Engineer: The target is a cytosolic protein from Bacillaceae, and the binder is a nanobody.

Target: MKTYYDVQKFFRRFGIITYIGNREAEIELSLIELQSLKQEGVISDEDYYQCLGVLSYEKEMAIEKRSGKQ

Starting design: DVQLVESGGGVVQPGGSLRLSCVASGYTSGIRITGWYRQAPGKEREKVAHISVMDYTGYADSAKGRFTISRDESKNTVYLQMNSLRPEDTAAYYCRALDFGLRKGYWGQGTLVTVSS

How does the nanobody sit?

Analyst: It covers a mostly helical site. Numbering runs sequentially along each chain, with no antibody scheme. In CDR1, Arg32 meets target Gly15, and Ile33 lies against target Phe14 and Val42. In CDR2, His50 touches target Val42, while Ser52, Met54 and Tyr56 gather around target Arg13. Framework Lys47 hydrogen-bonds to the backbone of target Gly41. In CDR3, Arg96 and Leu98 meet target Glu40, with Phe100 and Arg103 touching the surface nearby. All structures and binding effects here are computed, and only experiments could confirm them.

Engineer: The starting design is our incumbent, the best so far. What does F100R do?

Analyst: Phe100 rests against target Ile16, Glu33, Ser36 and Leu37. With arginine, predicted affinity decreases, and the mutant cannot be placed reliably on the target. A charged side chain probably suits the nonpolar isoleucine and leucine poorly, even with a glutamate nearby.

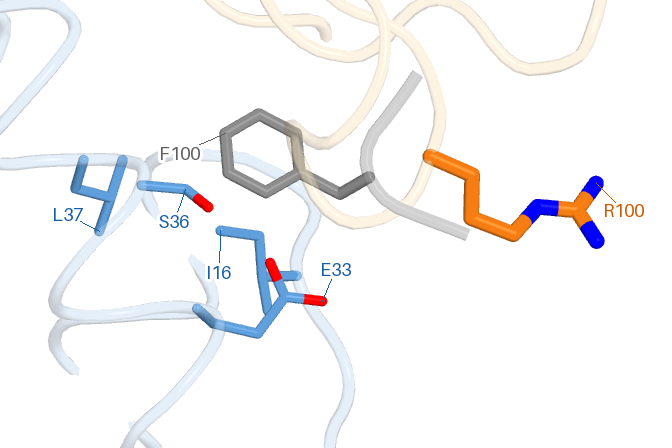
F100R is shown with the old side chain in gray, the new one in orange, and target Ile16, Glu33, Ser36 and Leu37 in blue. In every panel, a dashed line is a polar contact in that particular model; the discussion ignores those that don't recur across predictions.

Engineer: What about R103L?

Analyst: Arg103 touches target Ile32. Predicted affinity is about the same, so the incumbent stays. Leucine touches Ile32 too, suggesting that this contact needs no charge.

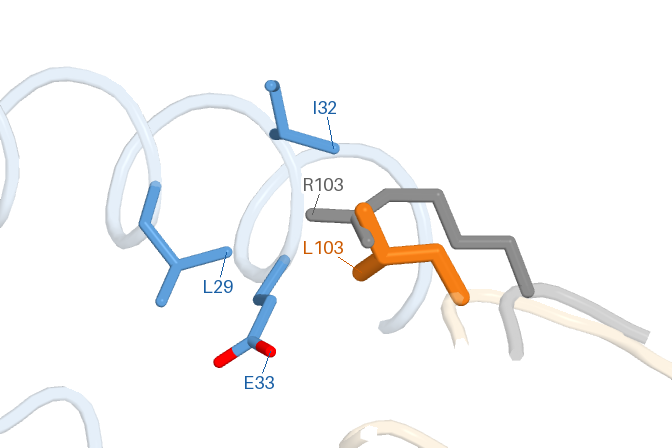
R103L is shown with target Leu29, Ile32 and Glu33.

Engineer: And F100I together with R103Y?

Analyst: These replace the ring on target Ile16, Glu33, Ser36 and Leu37, and the arginine on target Ile32. The mutant is predicted to bind more weakly and has no dependable placement. Isoleucine may cover the patch less well than phenylalanine, but the effects of the two mutations cannot be separated.

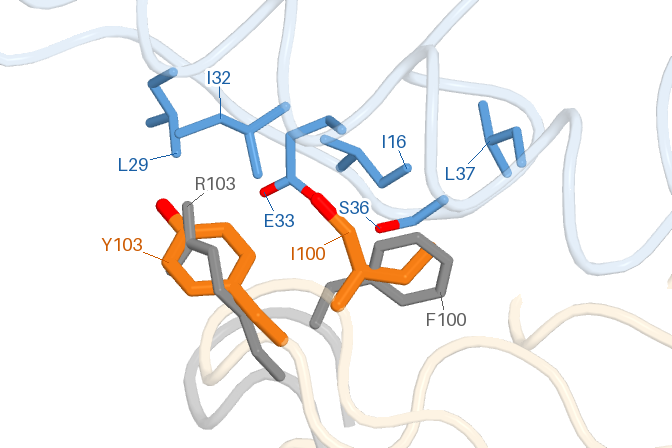
F100I and R103Y are shown with target Ile16, Leu29, Ile32, Glu33, Ser36 and Leu37.

Engineer: What happens with R32N in CDR1?

Analyst: Arg32 lies against target Gly15 and hydrogen-bonds to its backbone. Predicted affinity increases, and this mutant becomes the incumbent. Asn32 bonds to the backbone of target Phe14 and Gly15, while binder Arg103 leaves target Ile32. A short amide seems well suited to the backbone where the target's helix gives way to a loop.

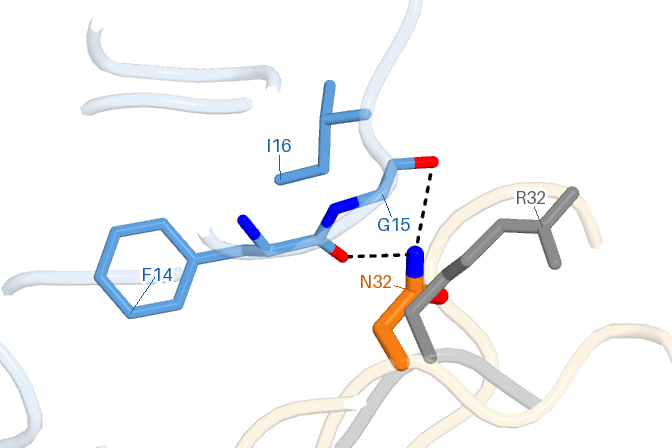
R32N appears beside target Phe14, Gly15 and Ile16.

Engineer: With Asn32 in place, how does Y56F fare?

Analyst: Tyr56 in CDR2 leans on target Arg13. Predicted affinity is essentially unchanged, and the mutation is not kept. Phenylalanine makes the same contact, so the hydroxyl appears dispensable.

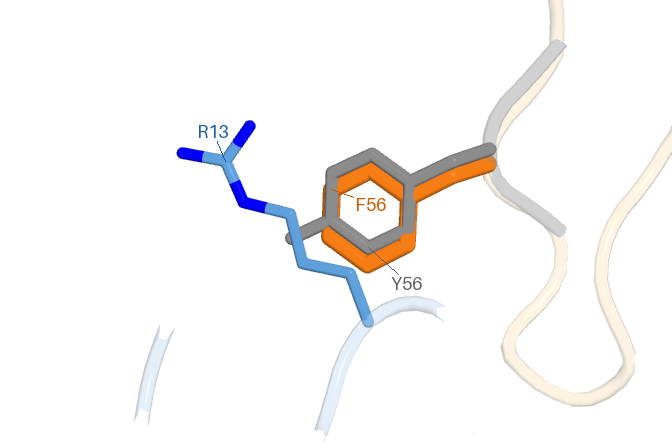
Y56F appears beside target Arg13.

Engineer: Suppose Y56F comes with L98F.

Analyst: Tyr56 touches target Arg13, and Leu98 in CDR3 touches target Glu40. The pair is predicted to bind more tightly, and both mutations enter the incumbent. Each new ring keeps its predecessor's partner. Since Y56F alone makes little difference, the gain probably comes from L98F, at least in this combination, though the contacts do not show why.

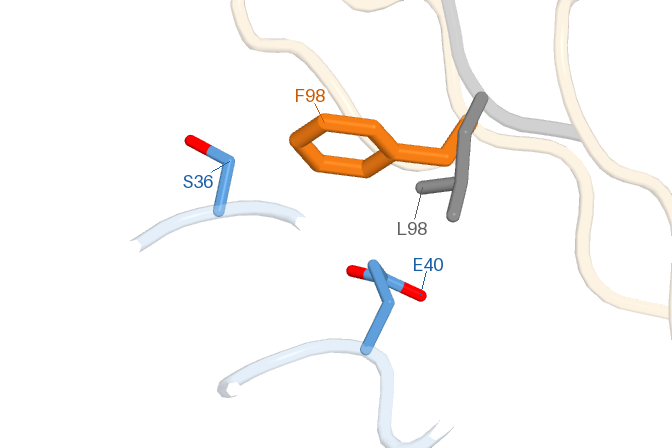
L98F is drawn with target Ser36 and Glu40.

Engineer: What does N32Q do?

Analyst: Asn32 hydrogen-bonds to the backbone of target Phe14 and Gly15. Predicted affinity is lower with glutamine, which only grazes those residues. The amide is the same, but an extra methylene probably carries it out of bonding position.

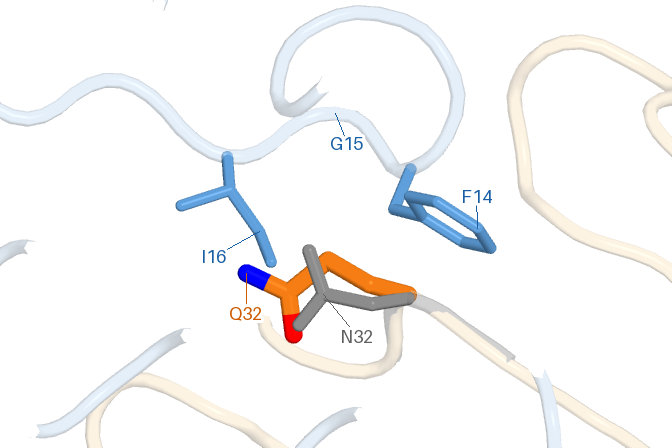
N32Q is drawn with target Phe14, Gly15 and Ile16.

Engineer: And F100E?

Analyst: In the incumbent, Phe100 sits against target Ile16, Ser36 and Leu37. This mutant is predicted to bind worse. Glu100 touches Ile16 and hydrogen-bonds to Ser36, but it loses Leu37 and lies against target Glu33. Repulsion between the acids and poorer nonpolar contact probably outweigh the new bond.

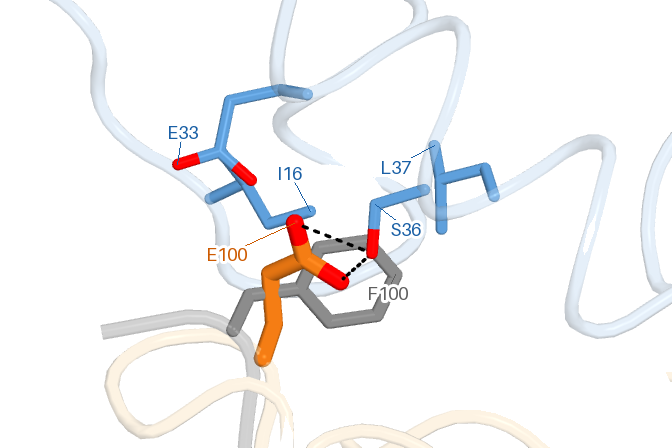
F100E is shown among target Ile16, Glu33, Ser36 and Leu37.

Engineer: How about N32Y?

Analyst: It replaces the amide bonded to the backbone of target Phe14 and Gly15. Predicted affinity decreases. Tyr32 finds no lasting contact, although binder Ile31, Phe56 and Phe98 now reach target Gly15, Phe14 and Ser36, respectively. Those additions apparently cannot make up for the lost hydrogen bonds.

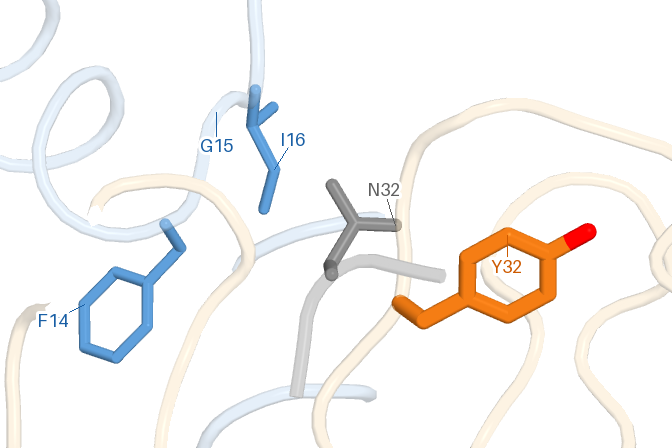
N32Y is shown near target Phe14, Gly15 and Ile16.

Engineer: What comes of F98A?

Analyst: Phe98 rests on target Glu40. Predicted affinity is higher with alanine, making this the incumbent. Ala98 still touches Glu40, and binder Phe100 now reaches it too. The small side chain may let CDR3 settle closer. Size alone cannot explain this position, however, since phenylalanine also appears preferable to leucine.

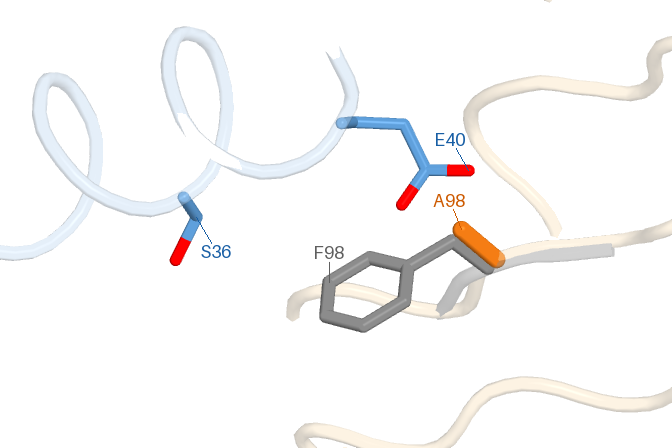
F98A is shown beside target Ser36 and Glu40.

Engineer: The incumbent now carries Asn32, Phe56 and Ala98. What does R96N do to it?

Analyst: Arg96 in CDR3 lies along target Glu40 and forms a salt bridge with it. The mutant is predicted to bind more weakly. Asn96 hardly reaches Glu40, and binder Ala98 loses its contact there as well. Asparagine presumably lacks both the length and the charge for this pairing.

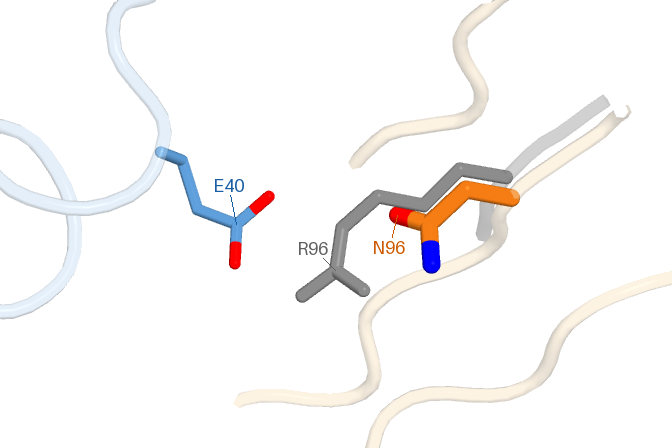
R96N appears with target Glu40.

Engineer: What about S52P with F56A, both in CDR2?

Analyst: Ser52 hydrogen-bonds to the backbone of target Arg13 and touches target Phe14, while Phe56 lies against Arg13. Predicted affinity decreases sharply, and no trustworthy binding arrangement emerges. Proline removes the hydroxyl and constrains the loop, and alanine removes the ring. Either or both could be responsible.

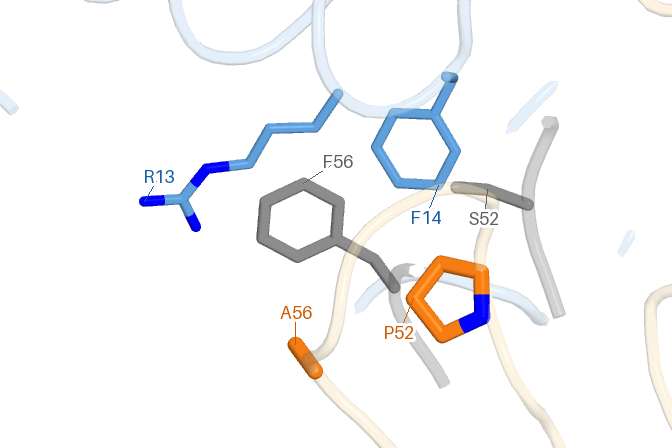
S52P and F56A appear with target Arg13 and Phe14.

Engineer: And N32R, restoring the starting residue?

Analyst: In this incumbent, Asn32 bonds to the backbone of target Phe14. With arginine back, predicted affinity is lower. Arg32 again touches target Gly15 and bonds to its backbone, while binder Phe100 loses target Glu40. The preference for asparagine thus holds in a second background, possibly because of its bond to Phe14.

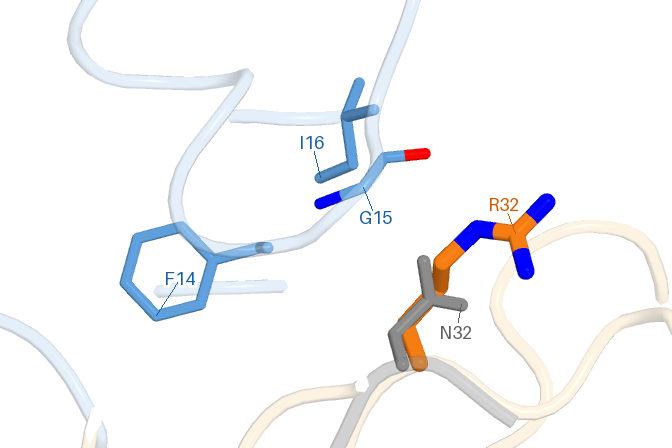
N32R is drawn beside target Phe14, Gly15 and Ile16.

Engineer: How does R96F fare?

Analyst: It replaces the arginine salt-bridged to target Glu40. The mutant is predicted to bind far worse. Phe96 only brushes Glu40. Taken with R96N, this suggests that the position needs a long, positively charged side chain, and that bulk is no substitute.

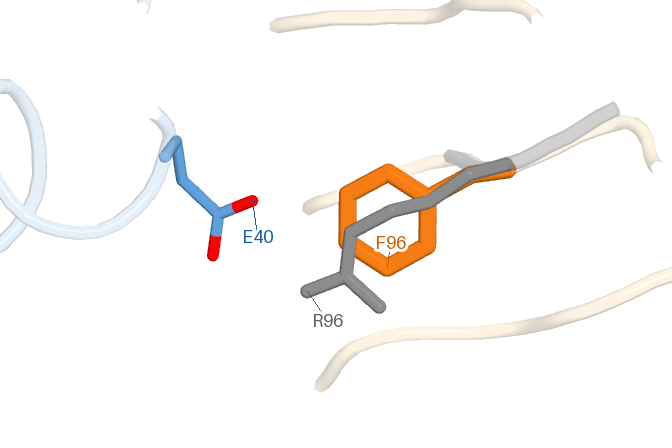
R96F is drawn beside target Glu40.

Engineer: What if N32Y is combined with F56M?

Analyst: Asn32 bonds to the backbone of target Phe14, and Phe56 touches target Arg13. Predicted affinity is much lower. Tyr32 now rests on target Ile16, Met56 touches Arg13 and Phe14, and binder Met54 gains target Gly15. The lost backbone bond probably contributes, given the earlier N32Y result, but the methionine's share is unknown.

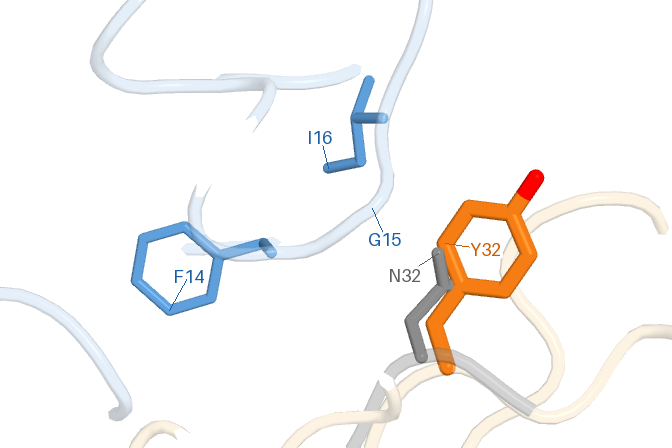
N32Y is drawn with target Phe14, Gly15 and Ile16.

Engineer: What does I33T do?

Analyst: Ile33 in CDR1 nestles against target Phe14 and Val42. This mutant is predicted to bind far more weakly. Thr33 holds no consistent contact, and the nanobody shifts on the target. Isoleucine likely provides a hydrophobic anchor that the smaller, polar threonine cannot.

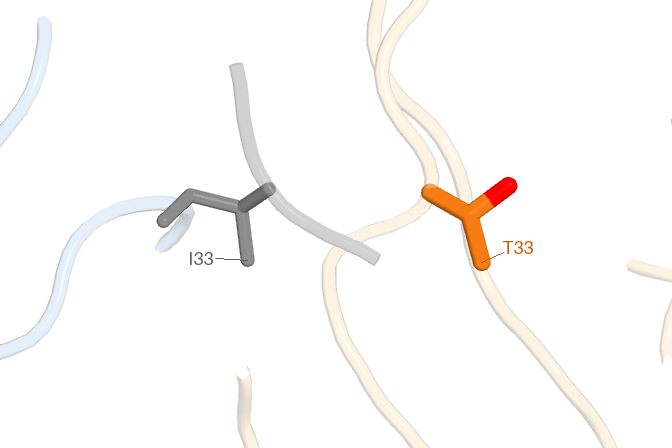
I33T is shown with the old binder laid onto the new pose and no target residue close enough to draw.

Engineer: How does R103L behave in the present background?

Analyst: Here Arg103 forms a salt bridge with target Glu33. Predicted affinity stays about level, and the incumbent is retained. Leu103 loses the bridge and only skims target Ser36. That bridge seems to add little, perhaps because water competes for the charged groups.

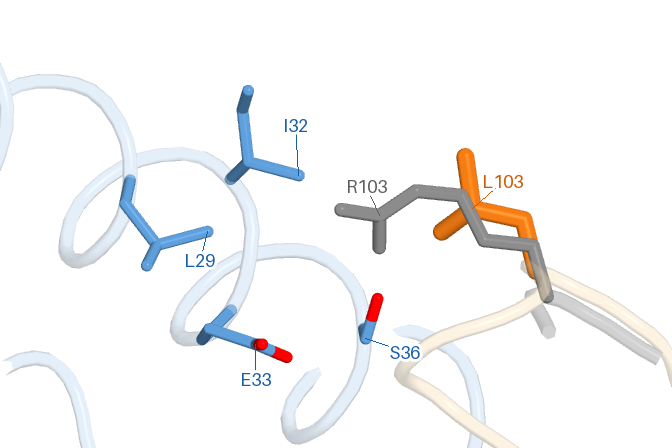
R103L appears with target Leu29, Ile32, Glu33 and Ser36.

Engineer: And M54E?

Analyst: Met54 in CDR2 touches target Arg13. The mutant is predicted to bind about as well, so methionine stays. Glu54 lies against Arg13 without forming a salt bridge, which may be why the opposite charge brings no gain.

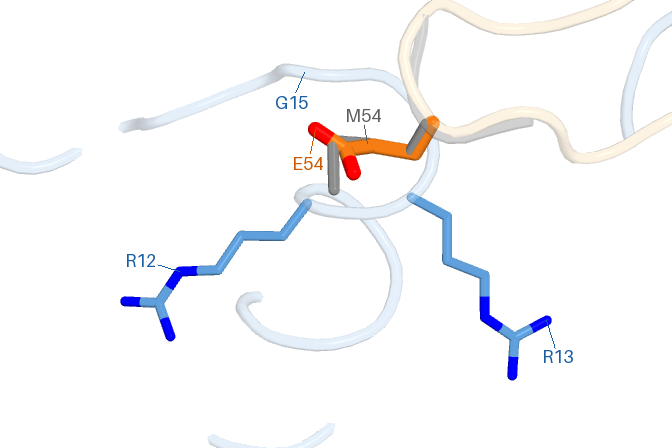
M54E appears with target Arg12, Arg13 and Gly15.

Engineer: Which design comes out best overall?

Analyst: The incumbent carrying R32N, Y56F and L98A relative to the start. Its predicted affinity is far higher than the starting design's, and its interface is modelled with confidence.

Final design: DVQLVESGGGVVQPGGSLRLSCVASGYTSGINITGWYRQAPGKEREKVAHISVMDFTGYADSAKGRFTISRDESKNTVYLQMNSLRPEDTAAYYCRAADFGLRKGYWGQGTLVTVSS

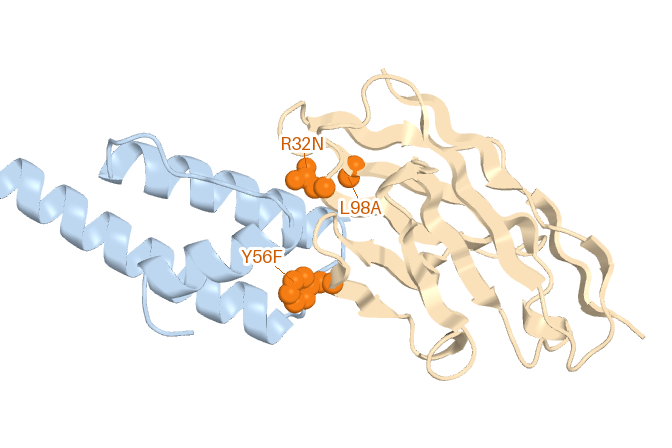
The whole final complex is shown with the target in pale blue, the binder in pale orange, and side chains that differ from the start as orange spheres.

Engineer: So what does this target want from a binder?

Analyst: The predictions favor hydrophobic anchors combined with well-placed polar groups. The anchors are Ile33 against target Phe14 and Val42, and the Phe100 ring against target Ile16 and Leu37. The polar groups are the short amide of Asn32, bonded to the target backbone at Phe14, and the long, charged Arg96, paired with target Glu40. Alanine is the most favored of the residues tried at binder position 98.

Binder positions 54 and 103 tolerate the single mutations tried, and 56 accepts tyrosine or phenylalanine. Ser52 looks worth keeping for its bond to the backbone of target Arg13, although it is never changed alone.

The predictions argue against longer or bulkier residues at binder position 32, polar threonine at 33, neutral replacements at 96, either charge at 100, and proline at 52 combined with alanine at 56.